# Nanobody Substitutions against the Ribonuclease P Protein Component of a Bacteroidales Bacterium

Target, ribonuclease P protein component (possibly one domain of it): MDFGFPKHEKVCFKKDIDALLESGDVVFRYPLRVLYRNNTGSECHRALFTVPKKSFKRAVVRNLLKRRMREAYRHLKHLLGGEPFCDLMFIYVAKEIKDYGSIFSKMGEILVKIAGSGTKGNDLPAADAAEVL

Starting design, a nanobody, with residues numbered sequentially along each chain: QVQLQESGGGLVQPGGSLRLSCAASGLTSSTYTMSWYRQAPGKERELVATTLTGRSSTQYADSVKGRFTISRDNAKNTVSLQMNSLKPEDTAVYYCNLLYFSNGQLYDYWGQGTQVTVSS

Here is the predicted structure of the unmutated complex.
Amino acid sequence: MDFGFPKHEKVCFKKDIDALLESGDVVFRYPLRVLYRNNTGSECHRALFTVPKKSFKRAVVRNLLKRRMREAYRHLKHLLGGEPFCDLMFIYVAKEIKDYGSIFSKMGEILVKIAGSGTKGNDLPAADAAEVL
Amino acid sequence: QVQLQESGGGLVQPGGSLRLSCAASGLTSSTYTMSWYRQAPGKERELVATTLTGRSSTQYADSVKGRFTISRDNAKNTVSLQMNSLKPEDTAVYYCNLLYFSNGQLYDYWGQGTQVTVSS
């Protein structure tokens, strides 16, 4: 199973970020908020990780939280399956620094929910909640 | 700098109704998301309803579908939440949220919250 997060799996163009804000669906599992759009025309799922500067003024802390979210995503992104491919913006919303285990658990819940919404009951296997832990 | 002003909370009996309102001032972006979240004591904050810049895009938590209605006045940058058939489990602090992304920065504003209490 590939746990990499290469450049082509990153959302980086302004118009794609704007599309997420204009028409993205929301999944919220504290401390994470995710905006996502299906059927993007991309050849893979793409992600962006954000931590609001207002919540954490020190860049070291914001980069730590981004790394924790990115690491969890790298290991759990297989839960999204194949098509339809989507764009995802992950937003950290807590005012305190959550540990990796908490972020990992909530990331798993979010990705299972998104996979269920985007597939409309297609042939992808249902996520097993026990695998999140 | 964006400021959010919430109003409309209060005490109501089960089956009753309340209307929450949130007005945004200082907003310079034309593309943004406004949402209502809630947090009961000892519980995690949860999404209640969201509306997008497009007029047809709304999303509700399953627990409030058919009872709550989100509406938006773009001229006043105001979002409202009509809450009908209220239940004790709707008791929470309700927060208005405004979200937009500009110049590589996420702008994520929360209101101070308004208390909704549903009890006999």

All structures shown here, and all effects on binding, were computed; none was measured.

## CDR2 and the middle of CDR3

The first variant carried two substitutions, Gly54 to Asp in CDR2 and Leu99 to Tyr in CDR3. The starting design had not been placed on the target with confidence, so the old contacts of both residues were unknown. Together the changes were predicted to be helpful, and the variant became the best design so far. In its model Tyr99 lay against target residues Leu21, Arg33 and Leu35, whereas Asp54 held no steady contact. A plausible reason is that an aromatic ring covers this patch, part nonpolar and part arginine, better than leucine does.

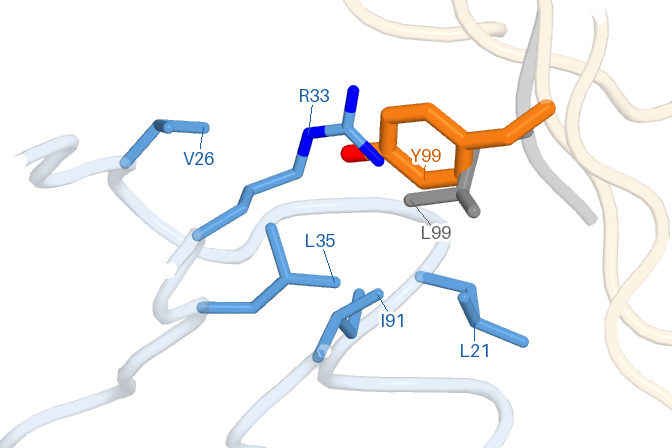
Close-up of Leu99 to Tyr, with the old side chain in gray, the new one in orange and target residues including Leu21, Arg33 and Leu35 in blue. These views use one predicted model apiece and draw its polar contacts as dashes; a bond that most other predictions lack is treated as absent in the text.

The next variant combined Ser57 to Trp in CDR2 with Phe101 to Trp in CDR3. Ser57 had no lasting partner on the target, while Phe101 rested on target residues Ile17, Leu21 and Met89. The pair was predicted to be harmless, with no clear change either way, and the best design so far was kept as it was. Trp101 held the same three residues and Trp57 reached Gly24 and Asp25, but binder Leu52 let go of Ser23. Trp101 probably kept its place because it is, like phenylalanine, aromatic and largely nonpolar.

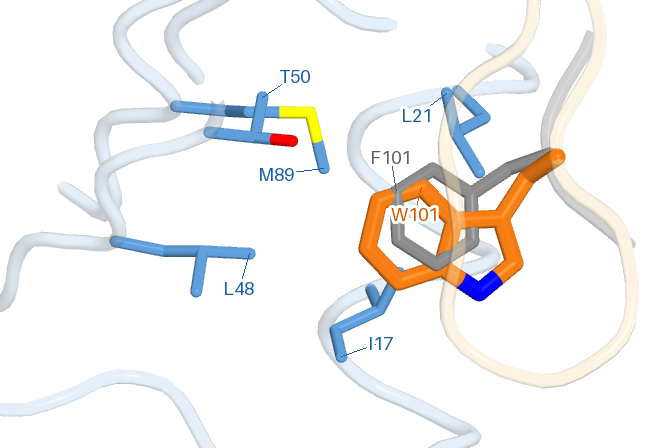
Close-up of Phe101 to Trp, with target residues including Ile17, Leu21 and Met89.

Ser29 to Phe, in CDR1, was then tried with Tyr99 to Leu. Ser29 made no steady contact; Tyr99 covered target Leu21, Arg33 and Leu35. This variant was predicted to be harmful, and it was not carried forward. The model no longer settled on a reliable placement, so no new contacts can be described. The loss of the ring at position 99 may be responsible, though Phe29 could have contributed.

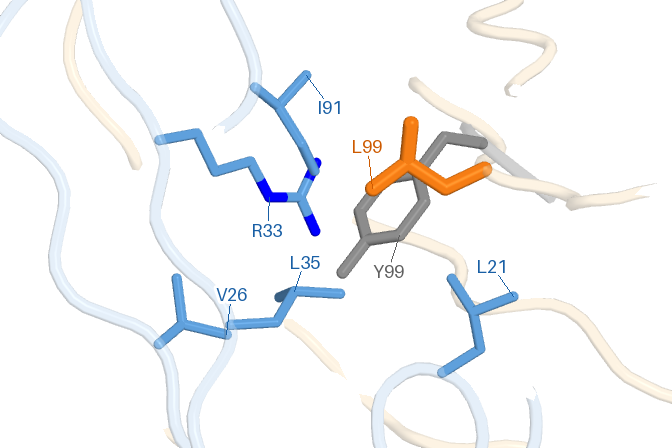
Close-up of Tyr99 to Leu, with target residues including Leu21, Arg33 and Leu35.

## The Arg33 and Pro52 side of CDR3

The following variant changed Thr50 to Glu in CDR2 and Asp108 to Gly in CDR3. Thr50 only grazed target Val26, whereas Asp108 formed a salt bridge with target Arg33 and also lay against Pro52. Predicted to be strongly harmful, the combination left the best design so far unchanged. No trustworthy placement emerged. Glycine has no charge with which to answer Arg33, which is a likely part of the explanation.

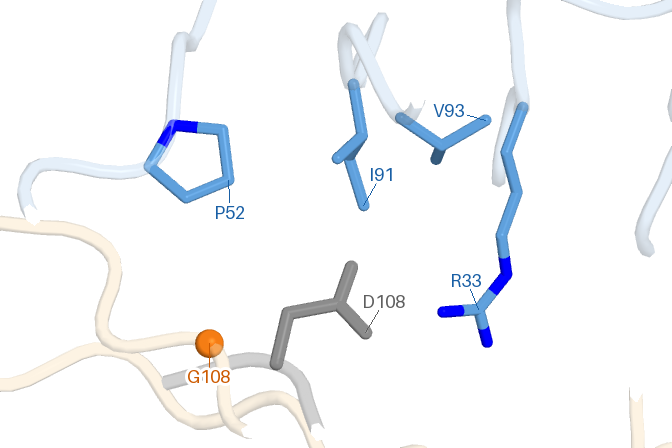
Close-up of Asp108 to Gly, with target residues including Arg33 and Pro52.

Two CDR3 residues changed in the next variant: Tyr99 to Asp and Leu106 to Arg. Tyr99 covered target Leu21, Arg33 and Leu35, and Leu106 sat on Pro52 and Ile91. The effect was predicted to be strongly harmful, and the variant was set aside. Its position on the target could not be modelled with confidence. The arginine probably suited position 106 poorly, since it would set a charge against nonpolar Pro52 and Ile91.

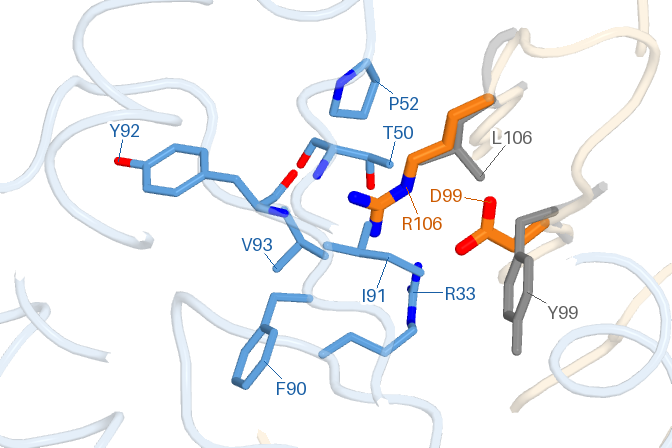
Close-up of Leu106 to Arg and Tyr99 to Asp, laid onto the earlier design's pose, with target residues including Arg33, Pro52 and Ile91.

## CDR1, the Met89 pocket and the CDR3 flank

Thr33 to Val, in CDR1, was paired with Phe101 to Tyr. Thr33 made slight contact with target Leu21, and Phe101 rested on Ile17, Leu21 and Met89. The variant was predicted to be helpful and replaced the best design so far. Val33 now lay firmly on Leu21, and Tyr101 on Ile17, Leu48, Thr50 and Met89. Elsewhere, Thr31 reached Leu21, Leu52 reached Gly24 and Tyr99 added Ile91, while Leu47 left Val26. Valine's nonpolar side chain is a reasonable match for Leu21, but the two substitutions were not separated.

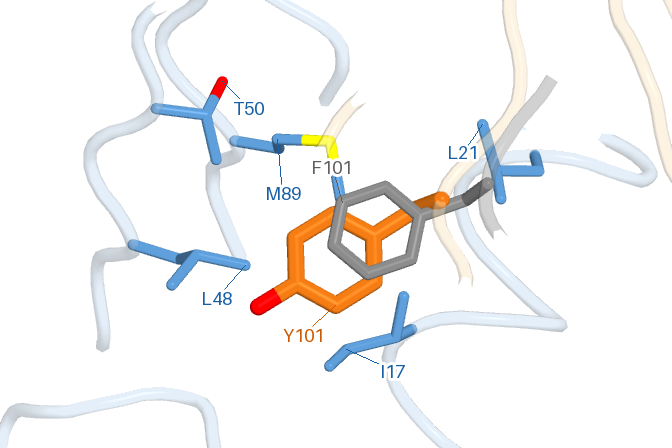
Close-up of Phe101 to Tyr, with target residues including Ile17, Leu48, Thr50 and Met89.

Thr50 to Ser was next combined with Tyr109 to Lys. In the new best design, Thr50 lay against target Val26 and Tyr109, in CDR3, against target Lys54. This variant was predicted to be strongly harmful and was dropped. The model gave no dependable arrangement. Lysine at 109 would bring one positive charge towards another at Lys54, a likely source of repulsion, although the loss of threonine's methyl group cannot be excluded.

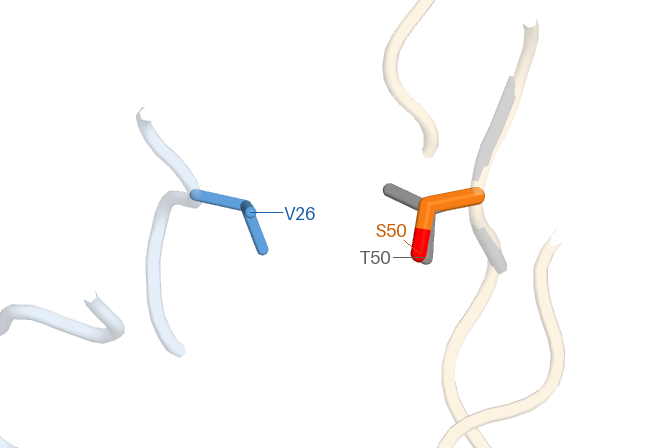
Close-up of Thr50 to Ser, laid onto the earlier design's pose, with target residue Val26.

Another variant held Ser57 to Tyr in CDR2 and Asp108 to Trp in CDR3. Ser57 touched target Glu22 and Ser23 lightly; Asp108 still paired with Arg33 and lay on Pro52. The outcome was predicted to be strongly harmful, so the best design so far stood. Once more the binder could not be placed reliably. Tryptophan is uncharged and cannot replace the salt bridge to Arg33, which may account for much of the loss.

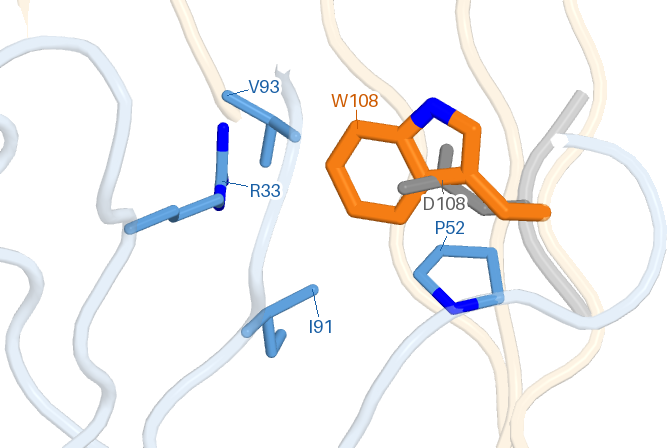
Close-up of Asp108 to Trp, with target residues including Arg33 and Pro52.

Three CDR3 substitutions were then made together: Tyr99 to Leu, Asp108 to Ile and Tyr109 to Phe. The old residues covered, in turn, target Leu21, Arg33, Leu35 and Ile91; Arg33 and Pro52; and Lys54. The set was predicted to be strongly harmful and was not kept. It yielded no confident model. Isoleucine, too, lacks the charge that met Arg33, but with three changes at once the blame cannot be divided.

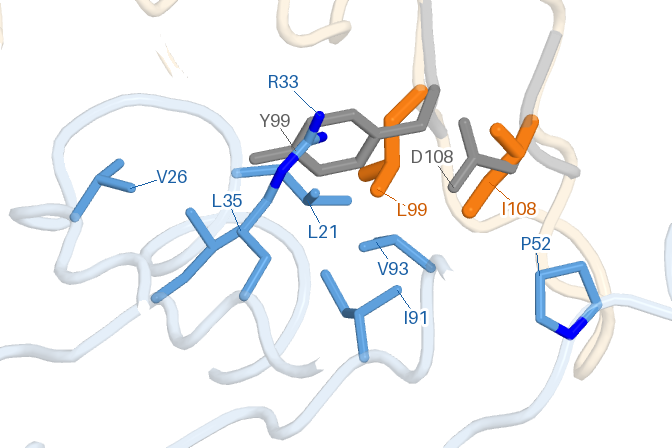
Close-up of Tyr99 to Leu and Asp108 to Ile, with target residues including Leu21, Arg33, Leu35, Pro52 and Ile91.

Thr58 to His in CDR2 accompanied Leu106 to Trp in CDR3. Thr58 had no steady contact, and Leu106 sat on target Pro52 and Ile91. Predicted to be strongly harmful, this pair also left the best design so far in place. The new side chains could not be located with confidence. Tryptophan is much larger than leucine and may not have fitted beside Pro52 and Ile91.

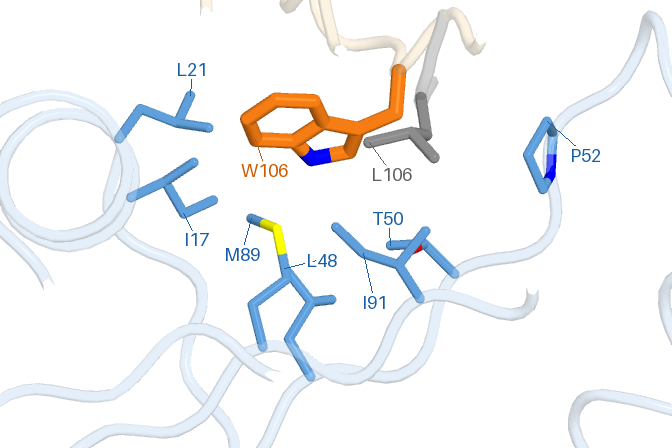
Close-up of Leu106 to Trp, laid onto the earlier design's pose, with target residues including Pro52 and Ile91.

## CDR2 at the target's helix end, and position 106

The next variant brought together Leu52 to Gly and Arg55 to Trp in CDR2, and Leu106 to Ile in CDR3. Leu52 lay along target Leu21, Glu22, Ser23 and Gly24, Arg55 touched nothing steadily, and Leu106 sat on Pro52 and Ile91. The combination was predicted to be strongly helpful and became the best design so far. Ile106 kept its two partners and added Thr50 and Val51. Gly52 merely brushed Leu21 and Glu22, and Trp55 found no steady partner. The backbone of Thr53 now hydrogen-bonded to that of Leu21, and Leu47 regained Val26, while Thr31 lost Leu21 and Glu44 lost Tyr30. The branched shape of isoleucine may suit its nonpolar surroundings, but the gain belongs to all three changes.

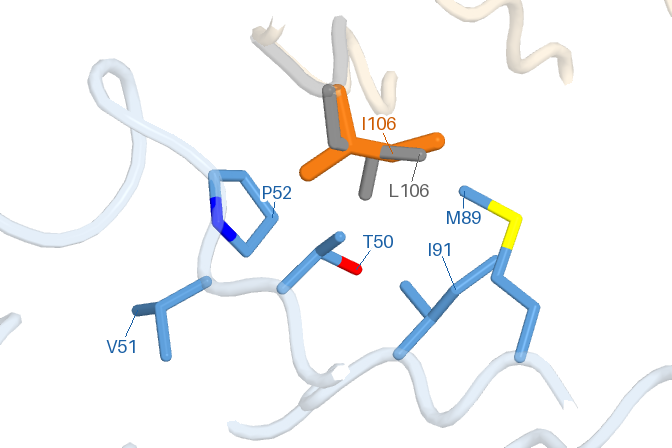
Close-up of Leu106 to Ile, with target residues including Thr50, Val51, Pro52 and Ile91.

Tyr99 to Glu, Ile106 to Leu and Asp108 to Glu followed as one variant. Tyr99 covered target Leu21, Arg33, Leu35 and Ile91; Ile106 held Thr50, Val51, Pro52 and Ile91; Asp108 paired with Arg33 and touched Pro52. The effect was predicted to be strongly harmful, and the variant was rejected. No reliable placement was obtained. Glutamate at 99 would set a charge among Leu21, Leu35 and Ile91, a probable but unproven cause.

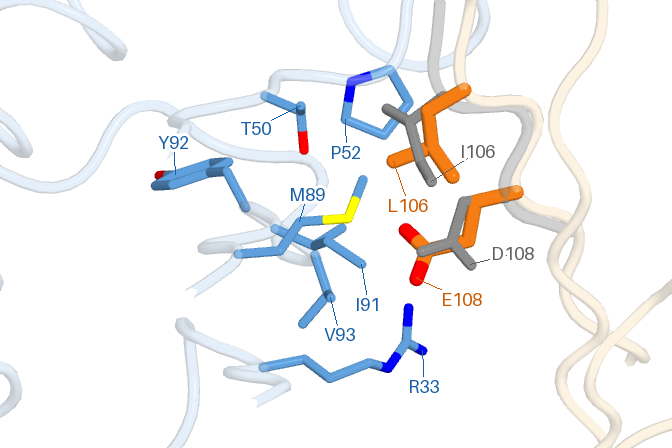
Close-up of Ile106 to Leu and Asp108 to Glu, laid onto the earlier design's pose, with target residues including Arg33, Thr50, Pro52 and Ile91.

Thr53 to Ile in CDR2 was tested alongside Tyr99 to Asn. The Thr53 backbone bonded to the backbones of target Leu21 and Glu22, and its side chain lay on Leu21; Tyr99 covered Leu21, Arg33, Leu35 and Ile91. This too was predicted to be strongly harmful, and the best design so far was retained. The model lost its confident placement. Asparagine is small, polar and without a ring, so it was probably a poor substitute at position 99.

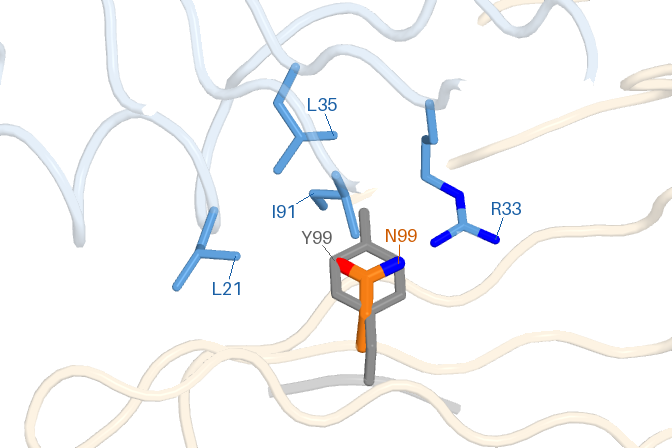
Close-up of Tyr99 to Asn, with target residues Leu21, Arg33, Leu35 and Ile91.

Another variant restored three earlier residues: Gly52 to Leu, Tyr101 to Phe and Ile106 to Leu. Gly52 grazed target Leu21 and Glu22, Tyr101 rested on Ile17, Leu48 and Met89, and Ile106 held Thr50, Val51, Pro52 and Ile91. The result was predicted to be strongly harmful, and none of the changes was kept. Leu52 lay on Glu22 and Ser23, Phe101 on Ile17 and Leu21, and Leu106 on Pro52 and Ile91 alone. Leucine's different branching may explain the narrower contact at 106, though not necessarily the whole loss.

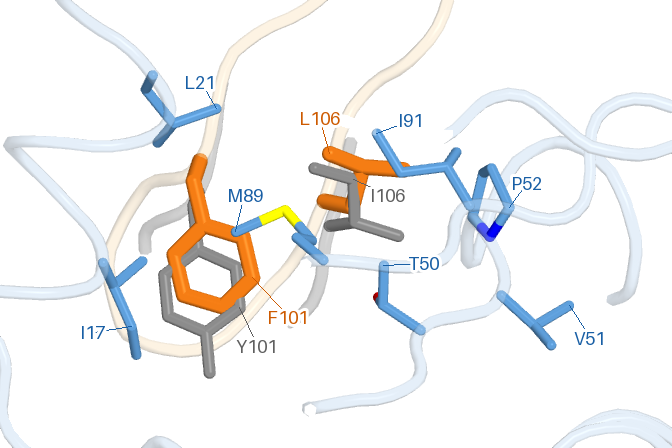
Close-up of Ile106 to Leu and Tyr101 to Phe, with target residues including Ile17, Leu21, Thr50, Val51, Pro52, Met89 and Ile91.

## The Glu22 edge and the outer contacts of CDR3

Gly52 to Val and Asp54 to Gly altered CDR2 alone. Gly52 grazed target Leu21 and Glu22, while Asp54 lay against Glu22 despite their like charges. The pair was predicted to be strongly harmful and was discarded. Val52 rested on Glu22, and Gly54 touched nothing steadily. The backbone bond from Thr53 to Leu21 disappeared, as did the bond from the Gln59 side chain to the backbone of Gly24. Those lost hydrogen bonds may have outweighed any relief from separating two negative charges.

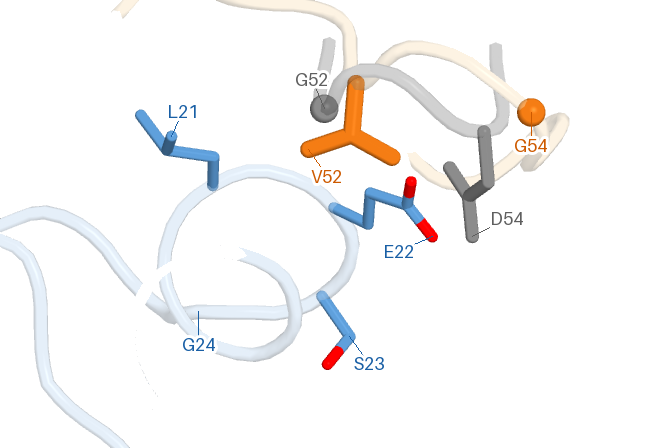
Close-up of Gly52 to Val and Asp54 to Gly, with target residues Leu21, Glu22, Ser23 and Gly24.

Asp54 to Phe was then joined to Ile106 to Leu. Asp54 lay by target Glu22, and Ile106 held Thr50, Val51, Pro52 and Ile91. The variant was predicted to be harmful, though less severely than the one before, and was not adopted. Phe54 found no steady contact, and Leu106 kept only Pro52 and Ile91. Thr31 gained Glu22 and Val33 gained Leu21, but the same Thr53 and Gln59 hydrogen bonds were missing, which may again have mattered.

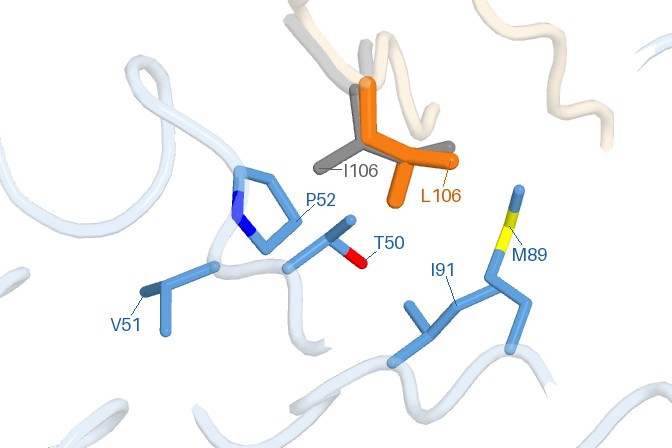
Close-up of Ile106 to Leu, with target residues including Thr50, Val51, Pro52 and Ile91.

Gln59 to Tyr, Tyr99 to Asp and Ile106 to Phe formed the next variant. The Gln59 side chain bonded to the backbones of target Gly24 and Val26 and lay on Asp25 and Val26; Tyr99 and Ile106 kept the contacts described above. The set was predicted to be strongly harmful and was abandoned. The binder was modelled in a different position. There Asp99 formed salt bridges with Arg29 and Lys113, Phe106 lay on Val112, Lys113 and Thr119, with a backbone bond to Lys120, and Tyr59 touched Val26, Phe28 and Arg33. Attraction between Asp99 and those positive residues may have favored the move.

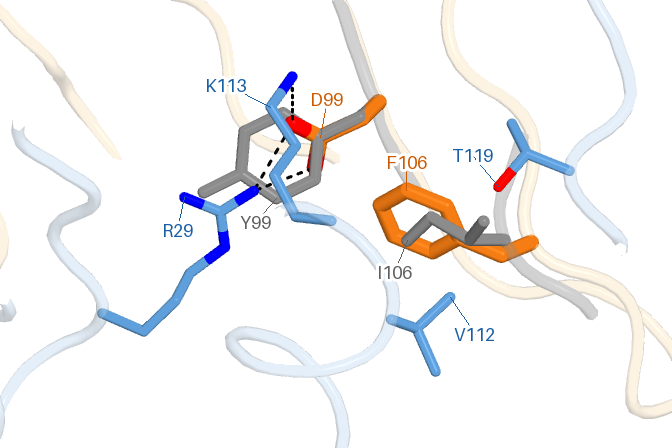
Close-up of Ile106 to Phe and Tyr99 to Asp, with the old binder laid onto the new pose and target residues Arg29, Val112, Lys113 and Thr119.

A further variant changed Tyr99 to Trp and Tyr109 to Trp. Tyr99 covered target Leu21, Arg33, Leu35 and Ile91, and Tyr109 lay on Lys54. The pair was predicted to be strongly harmful, and the best design so far was left standing. Both tryptophans kept every one of those contacts, so the direct contacts do not explain the result. Losses appeared nearby: the Thr53 bond to Leu21, the Gln59 bond to Gly24, and the touch of Tyr101 on Leu48. The larger side chains may have disturbed their neighbors.

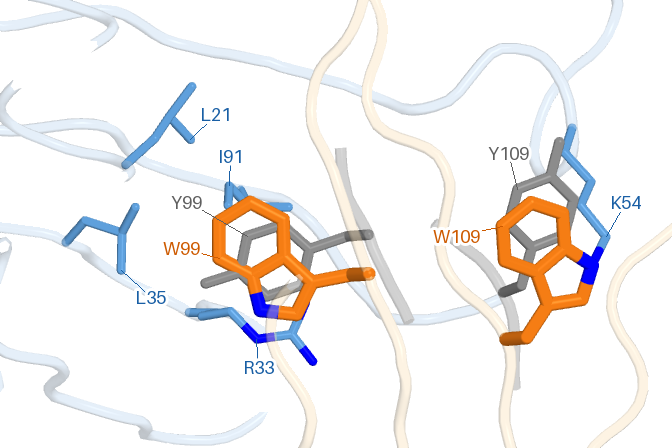
Close-up of Tyr99 to Trp and Tyr109 to Trp, with target residues Leu21, Arg33, Leu35, Lys54 and Ile91.

## The best design overall

The best design overall was the variant that introduced Gly52, Trp55 and Ile106, on top of Val33, Asp54, Tyr99 and Tyr101. It was predicted to be a strong improvement on the starting design, with a confidently modelled interface.

Best design: QVQLQESGGGLVQPGGSLRLSCAASGLTSSTYVMSWYRQAPGKERELVATTGTDWSSTQYADSVKGRFTISRDNAKNTVSLQMNSLKPEDTAVYYCNLYYYSNGQIYDYWGQGTQVTVSS

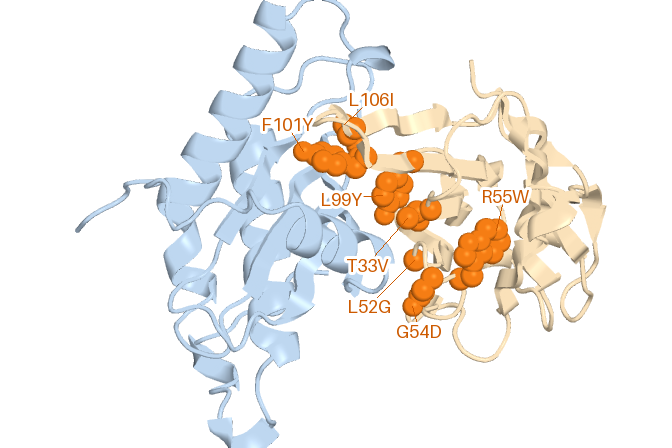
The whole final complex, with the target in pale blue, the binder in pale orange and the side chains that differ from the start as orange spheres.

## What this target wants from a binder

The predictions favor a CDR3 that combines aromatic, nonpolar and acidic side chains. At position 99, tyrosine suited target Leu21, Arg33, Leu35 and Ile91; leucine, aspartate, glutamate, asparagine and tryptophan all appeared in harmful variants, though never alone. Position 101 wanted an aromatic residue near Ile17 and Met89. Tyrosine was kept there, and tryptophan had been harmless in an earlier design. Position 106 called for a nonpolar side chain of moderate size, with isoleucine reaching furthest over Thr50, Val51, Pro52 and Ile91; arginine and the bulky aromatics are best avoided. Aspartate at 108 should be kept opposite Arg33. Even glutamate failed to rescue its variant, so charge alone may not suffice. Tyrosine at 109, beside Lys54, was also best left alone, and lysine there is a particular risk.

In CDR2, the predictions favor glycine at 52, threonine at 50 and 53, and glutamine at 59, where backbone and side-chain hydrogen bonds meet the stretch from Leu21 to Val26. Aspartate at 54 was worth keeping despite nearby Glu22, for reasons the contacts leave unclear. Framework residues Tyr37, Glu44 and Leu47 added contacts with Arg33, Lys106 and Val26, but were never varied. Because substitutions always came in groups, each of these preferences remains an inference.